# Side-chain swaps in a nanobody against an XRE-family regulator

The target was a transcriptional regulator with an XRE-family HTH domain, from Micrococcales.

Target sequence: MNETVTLKINGPTVRVIRERTGMSLTDLAARTGADKGTISRIETGQRRSSIMMLRRIAYALSVPLEAISYPVMVTKK

Starting nanobody, numbered sequentially along the chain: QLQLVESGGGLVQAGGSMRLSCAASRNSIFLYMGWHRQAPGKQRELVAKIFAGRTSYADSVKGRFTISRDNTKNTVYLQMNSLKVEDTAVYYCAALLVQDQRTYWGQGTQVTVSS

Predicted starting complex, target first:
Amino acid sequence: MNETVTLKINGPTVRVIRERTGMSLTDLAARTGADKGTISRIETGQRRSSIMMLRRIAYALSVPLEAISYPVMVTKK
Amino acid sequence: QLQLVESGGGLVQAGGSMRLSCAASRNSIFLYMGWHRQAPGKQRELVAKIFAGRTSYADSVKGRFTISRDNTKNTVYLQMNSLKVEDTAVYYCAALLVQDQRTYWGQGTQVTVSS
């Protein structure tokens, strides 16, 4: 099986939700175990997020995973 | 682990209808449930999906195919109407679980549309 369905983070949506709740980049970084720069790059779409980091971000923002992600099919060769 | 079992495939004449079923082996919370298909010599493609309570469809099947879920049976369906020869493919059920976020695939069911 060369195809998988995986979740990709919606970085702009993460930023909107974080800012709406009054949470700083520093706060989200601390809650997820990431550094501030990593969170910033994820939010701007400059960096992908692992599934584990996606889960940590969703938990920190108190939202379900599907609120900050979307499914994509990827092909392995 | 989770098993997905497809059923309902077979031979049908063009213009006909067919319903596929995909049963999960245990109750689970799914982030994604979807139908994909692979025709001979082609790559596997998305046909229909349910994600975040929303359905979506490939352009080639919109208005003809309907994905649905039976909340009580842990089963997803694909109702295929107005079938065309180009719908001939092996249809696969796919799921992502909230718990482990791994892609689970069924073994596939053949759908053959004859003219």
């Amino acid at each position: 099986m060369n195809e998988t369905v995986t979740l990709k983070i919606n970085g702009p949506t993460v930023r909107v939700i974080r800012e709406r709740t009054g949470m700083s980049l520093t706060d989200l970084a601390a809650r997820t175990g990431a550094d501030k720069g990593t969170i910033s790059r994820i939010e701007t779409g400059q960096r992908r997020s692992s599934i584990m980091m996606l889960r940590r971000i969703a938990y920190a923002l108190s939202v379900p995973l599907e609120a900050i992600s979307y499914p994509v099919m990827v092909t392995k060769k | 682990q989770l098993q997905l079992v497809e059923s309902g495939g077979g031979l049908v004449q063009a213009g006909g209808s067919m319903r596929l079923s995909c049963a999960a082996s245990r109750n689970s919370i799914f982030l994604y449930m979807g139908w994909h298909r692979q025709a001979p010599g082609k790559q596997r493609e998305l046909v229909a999906k349910i994600f975040a309570g929303r359905t979506s469809y490939a352009d080639s099947v919109k208005g003809r195919f309907t994905i649905s879920r039976d909340n009580t049976k842990n089963t997803v369906y694909l109702q295929m109407n107005s079938l065309k020869v180009e719908d001939t493919a092996v249809y696969y059920c796919a799921a992502l679980l909230v718990q482990d976020q791994r892609t689970y695939w069924g073994q596939g069911t053949q759908v053959t549309v004859s003219s």

All structures and binding changes described here were predicted by computation rather than observed in experiments.

## Candidate 1

Leu31Lys/Phe51Tyr/Leu96Val/Thr103Ser was disfavored by the calculation, so the starting nanobody remained the baseline, the best design so far.

In that baseline, binder Phe51 in CDR2 lay against target Leu7, Glu66, Ser69, Tyr70 and Pro71. Binder Leu31 touched target Leu65, binder Leu96 met target Leu7, and binder Thr103 hydrogen-bonded to the backbone of target Val5. Added polarity and a shorter side chain at 96 may have weakened this largely nonpolar packing, but the candidate could not be placed reliably.

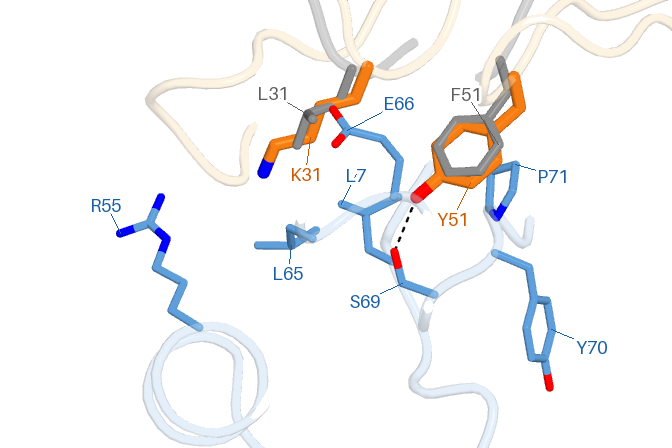
Phe51Tyr and Leu31Lys, with old side chains in gray, new ones in orange, and target residues including Leu7, Leu65 and Tyr70 in blue. Dashes in these pictures mark polar contacts in a single prediction; the description keeps to bonds found in a majority of the models.

## Candidate 2

The calculation favored Leu31Ser/Leu97Asp, which became the baseline.

In CDR1, binder Ser31 contacted target Glu66, whereas leucine had touched Leu65. Binder position 97 made no consistent contact before or after. Elsewhere, binder Arg44 gained a salt bridge to target Glu3 and binder Trp105 reached target Met73, while binder Thr103 lost its packing against target Val5. A small hydroxyl group plausibly suited the nearby glutamate, although neither swap was tested alone.

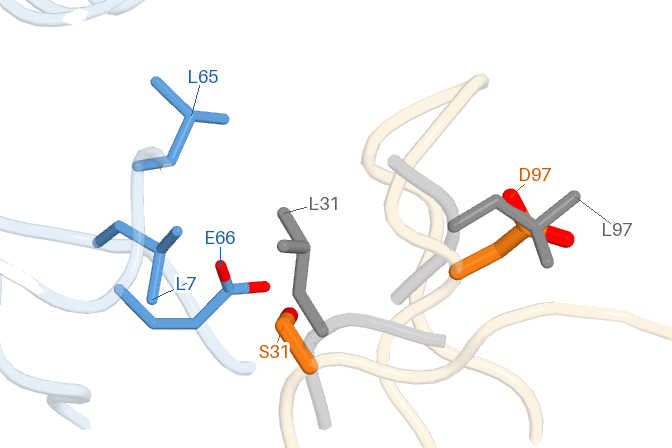
Leu31Ser and Leu97Asp, shown with target Leu7, Leu65 and Glu66.

## Candidate 3

Phe51Arg/Gln99Asp/Thr103Asn was strongly disfavored and was dropped.

In the baseline, binder Gln99 made a backbone hydrogen bond to target Arg55. No dependable complex emerged to show its fate. One possible cost was replacing the binder's Phe51 ring with a charged group beside nonpolar target Leu7 and Pro71.

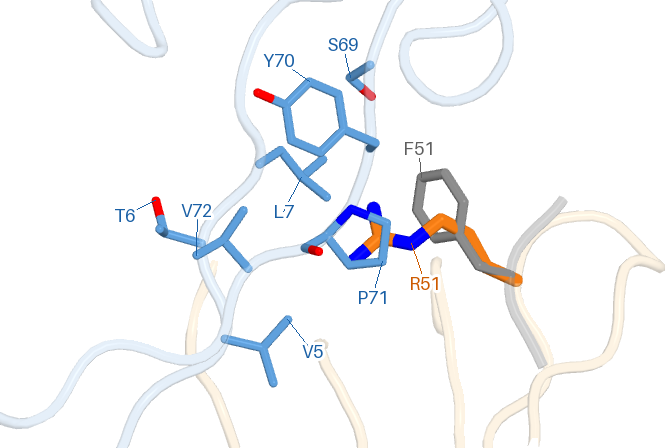
Phe51Arg overlaid on the baseline pose, near target Leu7, Tyr70 and Pro71.

## Candidate 4

The calculation strongly disfavored Lys49Met/Phe51Thr.

Binder Lys49 had only grazed target Pro71, whereas binder Phe51 covered a broad patch. Threonine was probably too small to replace that ring, though the candidate's position on the target was uncertain.

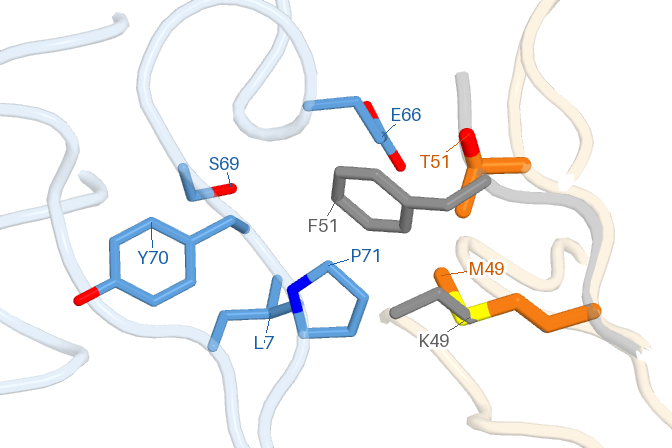
Phe51Thr and Lys49Met superimposed on the baseline pose, with target Leu7, Glu66 and Pro71.

## Candidate 5

Met33Thr/Phe51Trp/Gln101Leu/Thr103Leu was heavily disfavored, and the baseline stood.

Binder Gln101 had rested on target Ile51, and binder Thr103 on target Thr4. Binder Met33 had no stable contact, so any effect there may have been indirect. Without a trustworthy structure, the swaps could not be disentangled.

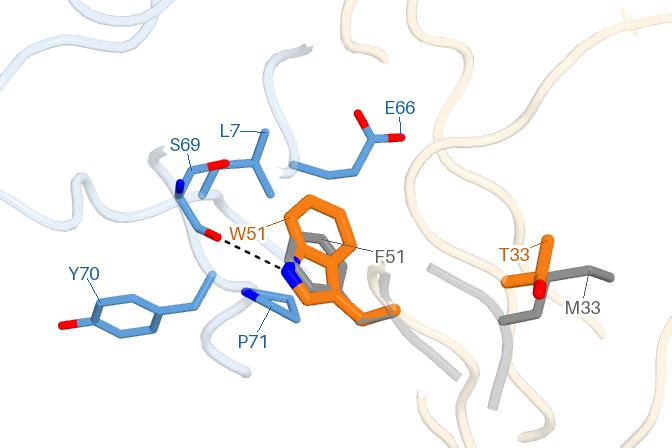
Phe51Trp and Met33Thr, shown with target Leu7, Tyr70 and Pro71.

## Candidate 6

Ser31Phe/Gln99Tyr was disfavored by a wide margin.

Aromatic rings replaced the binder's polar residues beside target Glu66 and Arg55. Their bulk may have crowded the helical surface or reshaped the binder's loops, but the model gave no reliable arrangement to check.

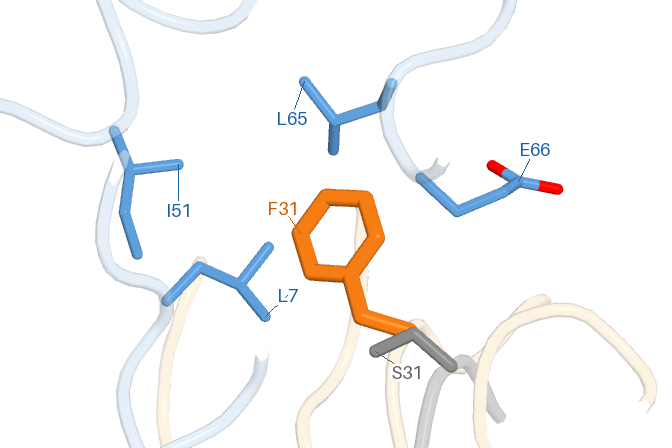
Ser31Phe with target Ile51, Leu65 and Glu66.

## Candidate 7

The calculation heavily disfavored Phe51Trp/Gln101Leu/Arg102Thr/Thr103Leu.

Binder Arg102 had made no lasting contact, and the new interface was unresolved. The other swaps were shared with candidate 5, which cast suspicion on that combination without singling out a member.

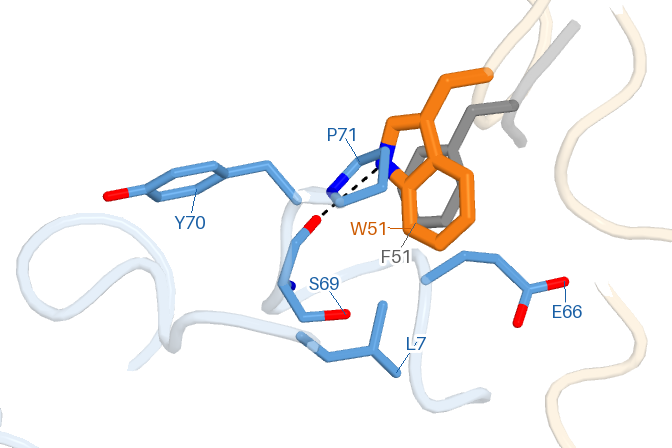
Phe51Trp beside target Leu7, Glu66 and Tyr70.

## Candidate 8

Phe51Trp/Asp97Val/Gln101Leu/Thr103Phe was strongly disfavored and set aside.

The binder's CDR3 lost polar side chains both at the interface, beside target Ile51 and Thr4, and at position 97, which had no regular partner. A greasier loop might have adopted another shape, but no convincing complex was predicted.

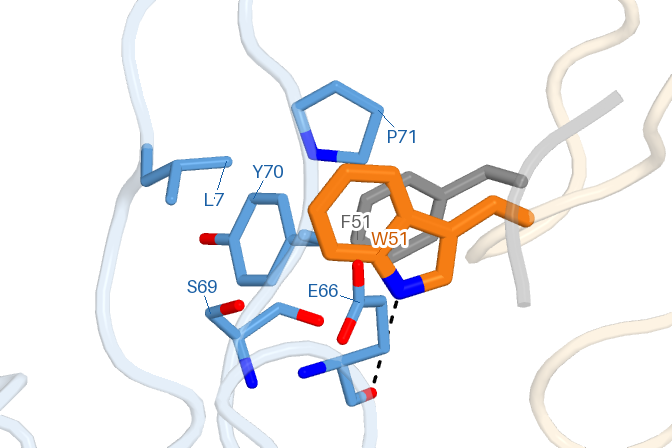
Phe51Trp with target Ser69, Tyr70 and Pro71.

## Candidate 9

The calculation disfavored Phe51Trp/Gln99Asp/Gln101Leu/Thr103Phe, leaving candidate 2 as the baseline.

Binder Trp51 kept phenylalanine's contacts and added a hydrogen bond to the backbone of target Ser69. Binder Asp99 retained the backbone bond to target Arg55, which binder Leu101 now also touched. Binder Phe103 lay along target Val5, Thr6 and Leu7 but lacked threonine's hydrogen bond to the Val5 backbone. The salt bridge from binder Arg44 to target Glu3 also disappeared. These polar losses may have outweighed the added contacts.

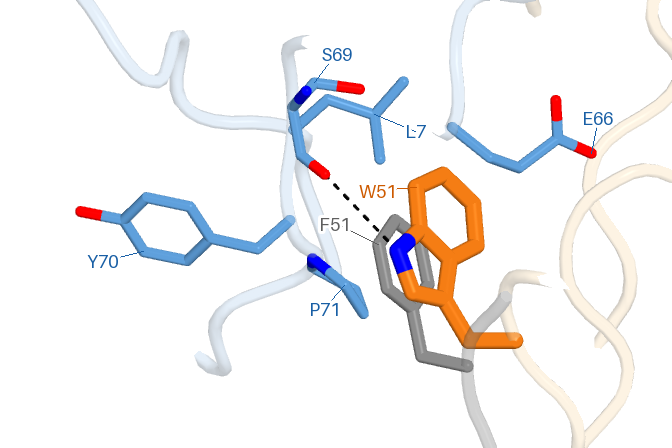
Phe51Trp among target Leu7, Ser69, Tyr70 and Pro71.

## Candidate 10

Phe51Trp/Val98Ile/Gln101Leu/Thr103Leu was sharply disfavored.

Binder Val98 had bonded to target Arg55 through its backbone, which isoleucine could in principle also do, but the new contacts could not be established. As in candidates 5 and 7, binder Leu103 lacked a hydroxyl to offer the target strand, a possible shared weakness.

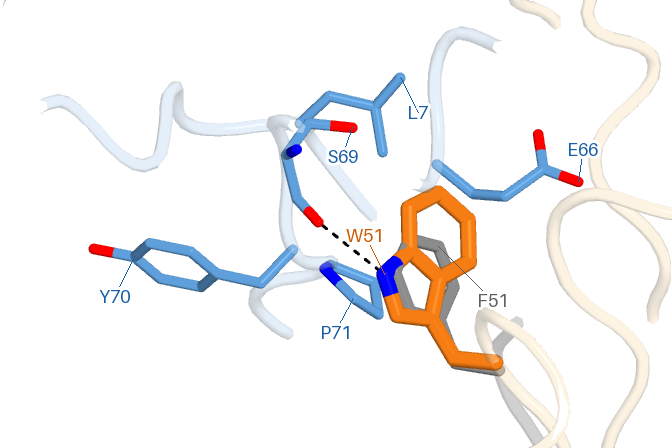
Phe51Trp near target Leu7, Glu66 and Pro71.

## Candidate 11

The calculation strongly disfavored Phe51Tyr/Leu96Asn/Thr103Val.

Binder Leu96 had nestled against target Val5 and Leu7, unpromising partners for a polar amide. Valine at binder position 103 kept threonine's shape but removed its hydroxyl. Either could have mattered, as could tyrosine, since the binding geometry remained unclear.

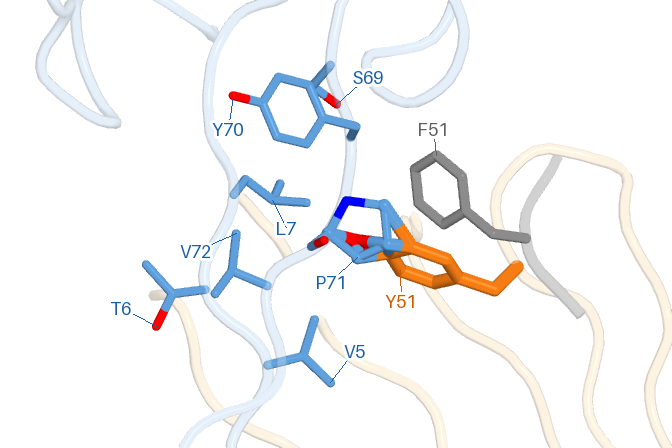
Phe51Tyr with target Val5, Leu7, Tyr70 and Pro71.

## Candidate 12

Leu96Ile/Thr103Gln was heavily disfavored.

Both swaps preserved broad chemical character, yet the model could not seat the binder with confidence. Altered branching beside target Leu7, or a longer polar arm beside target Thr4 and Val5, may have fitted the strand poorly.

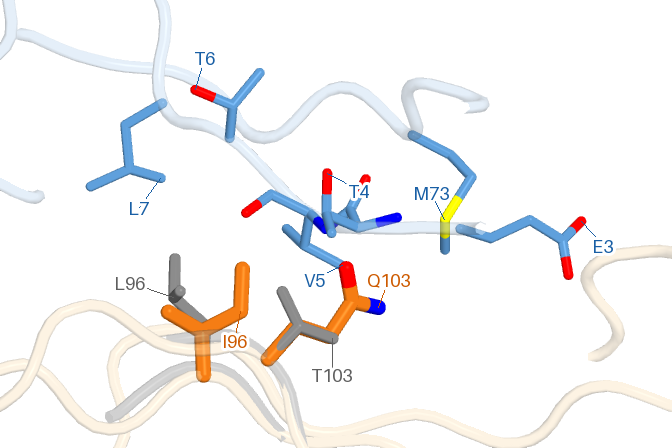
Leu96Ile and Thr103Gln laid onto the baseline pose, beside target Thr4, Val5 and Leu7.

## Candidate 13

The calculation disfavored Lys49Arg/Phe51Met/Thr103Arg by a large margin.

Methionine kept binder position 51 hydrophobic but removed its flat ring, and a long cation replaced the compact binder Thr103 beside target Thr4. Poor shape matching was a reasonable guess, with no secure structure to support it.

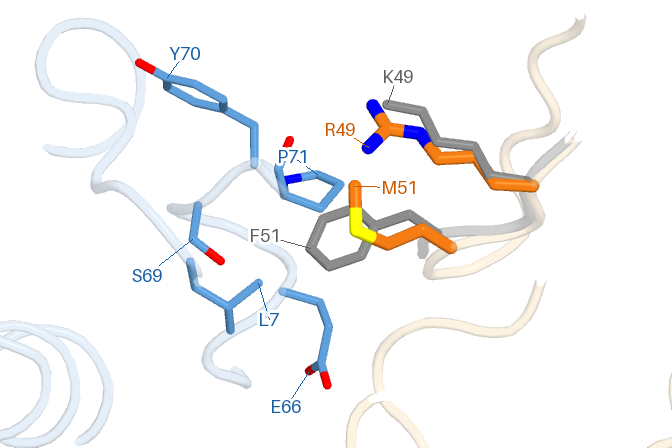
Phe51Met and Lys49Arg overlaid on the baseline pose, with target Glu66, Tyr70 and Pro71.

## Candidate 14

Tyr32Leu/Gln99Asp was strongly disfavored, so candidate 2 stayed in place.

Binder Tyr32 had spanned target Val5 and Pro71, and leucine may have been too short to do so. The placement was doubtful, however, and the new charge at binder position 99 could also have contributed.

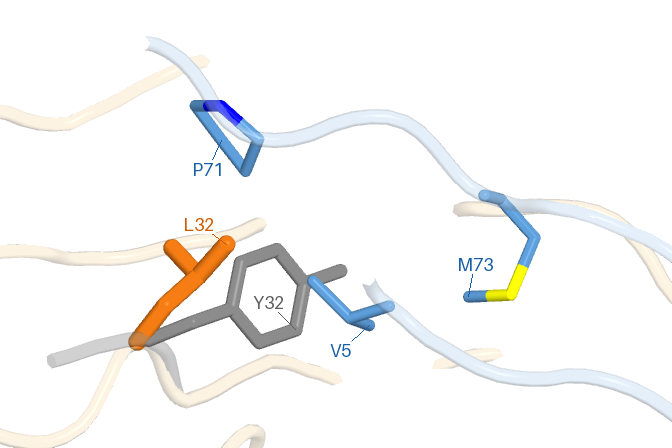
Tyr32Leu superimposed on the baseline pose, with target Val5, Pro71 and Met73.

## Candidate 15

Val98Arg/Gln101Leu/Thr103Ser was favored by the calculation and became the baseline.

Binder Arg98 kept the backbone bond to target Arg55 and added a salt bridge to target Glu66. Binder Leu101 touched target Arg55 as well as Ile51. Binder Ser103 preserved the bond to the backbone of target Val5 and formed another with target Thr4. Together, charge pairing, wider packing and a retained hydroxyl apparently outweighed losing the salt bridge between binder Arg44 and target Glu3. Leu101 and Ser103 had both appeared in disfavored binders, a reminder that a group's outcome need not apply to each swap.

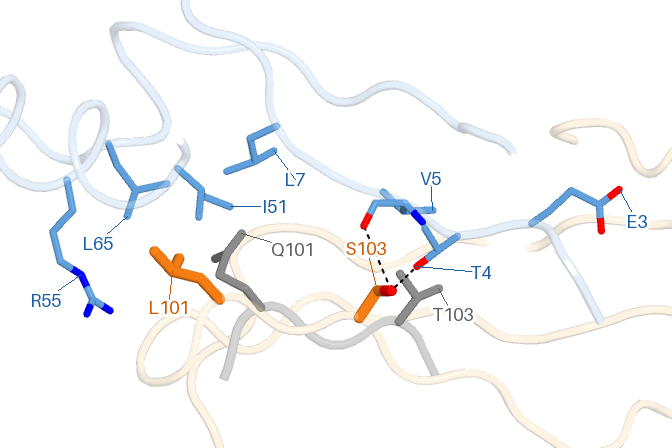
Gln101Leu and Thr103Ser with target Thr4, Val5, Ile51 and Arg55.

## Candidate 16

The calculation disfavored Arg98Ile/Gln99Asp, and neither swap was kept.

Both binder positions retained their backbone bonds to target Arg55. Target Glu66, however, lost its salt bridge to binder Arg98 and its hydrogen bond to binder Ser31. This suggested that pairing the glutamate mattered, although a separate penalty from the new aspartate remained possible.

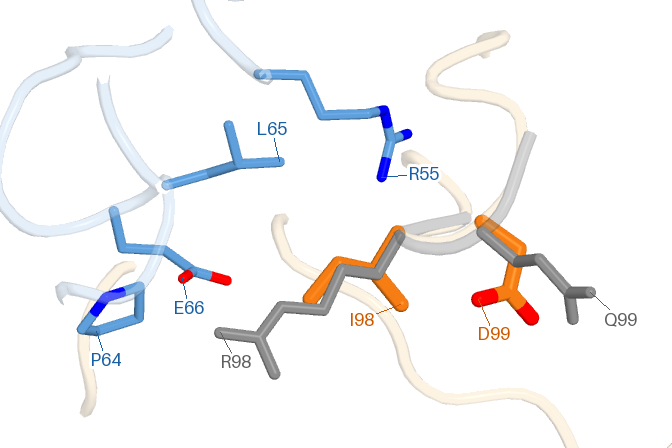
Arg98Ile and Gln99Asp near target Arg55, Leu65 and Glu66.

## Candidate 17

Ser31Ile/Phe51Trp/Ala94Leu/Leu101Trp was favored and was carried forward as the baseline.

Binder Ala94 had scarcely reached target Val5, whereas leucine packed against both Val5 and Met73. Binder Ile31 gave up serine's hydrogen bond to target Glu66 but reached target Leu65, as did binder Trp101. Binder Trp51 covered the old patch except for target Ser69. Fuller hydrophobic packing probably helped, but this comparison alone could not say where.

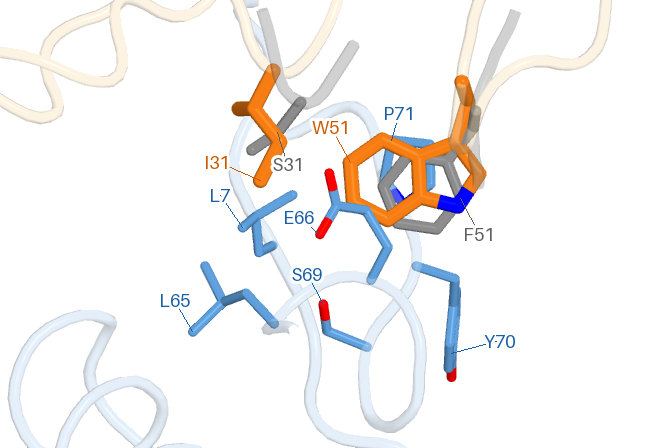
Phe51Trp and Ser31Ile with target Leu7, Leu65, Glu66 and Tyr70.

## Candidate 18

Ile31Ser/Trp51Phe/Trp101Leu was about neutral in the calculation, and the baseline was retained.

Binder Ser31 regained its hydrogen bond to target Glu66, binder Phe51 recovered target Ser69, and binder Leu101 touched target Met52 instead of Leu65. This candidate differed from candidate 15 only by Ala94Leu, yet roughly matched candidate 17. Binder Leu94 therefore probably supplied most of that gain by filling space beside target Val5 and Met73.

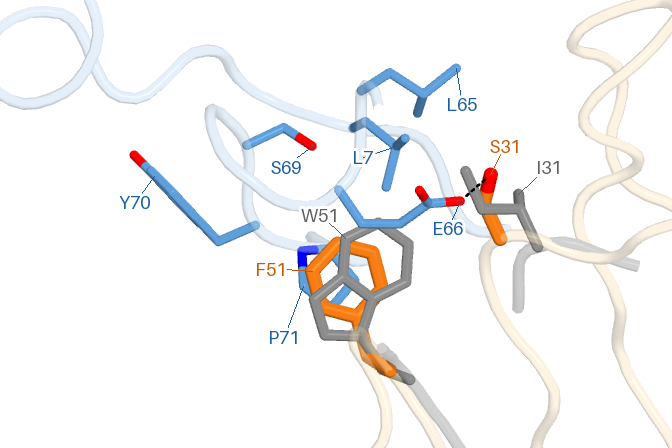
Trp51Phe and Ile31Ser with target Leu65, Glu66, Ser69 and Pro71.

## What the predictions favored

Candidate 17 stood as the best design, with a confidently modelled interface. It carried Leu31Ile/Phe51Trp/Ala94Leu/Leu97Asp/Val98Arg/Gln101Trp/Thr103Ser and was strongly favored over the start.

Final sequence: QLQLVESGGGLVQAGGSMRLSCAASRNSIFIYMGWHRQAPGKQRELVAKIWAGRTSYADSVKGRFTISRDNTKNTVYLQMNSLKVEDTAVYYCLALDRQDWRSYWGQGTQVTVSS

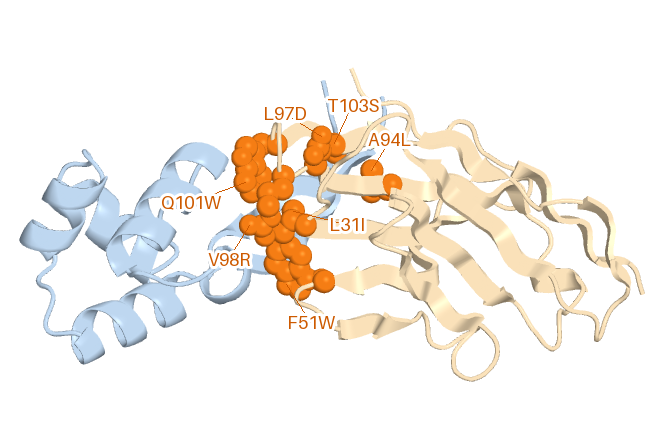
The whole final complex, with the target in pale blue, the binder in pale orange, and side chains that differ from the start as orange spheres.

The predictions favored hydrophobic cover for the target's strand residues Val5, Leu7, Tyr70, Pro71 and Met73. The binder supplied it through Tyr32, phenylalanine or tryptophan at 51, and leucines at 94 and 96, helped by framework His36 and Trp105. Leucine at 94 had the clearest individual support.

Among polar contacts, the favored binders kept a small hydroxyl side chain at 103 beside target Thr4, and the hydrogen bond from binder Trp105 to the backbone of target Glu3. On the target's helices, the leading designs paired target Glu66 with binder Arg98 and covered target Ile51 and Arg55 with leucine or tryptophan at 101. Serine and isoleucine both served at binder position 31, and enlarging 31, 51 and 101 together brought no clear predicted benefit.

The predictions argued against removing the binder's rings at 32 or 51, placing tyrosine at 51, replacing Leu96 or Arg98, introducing Asp99, or losing the hydroxyl at 103. Each of these cautions remained tentative, because the swaps were only tested in combination.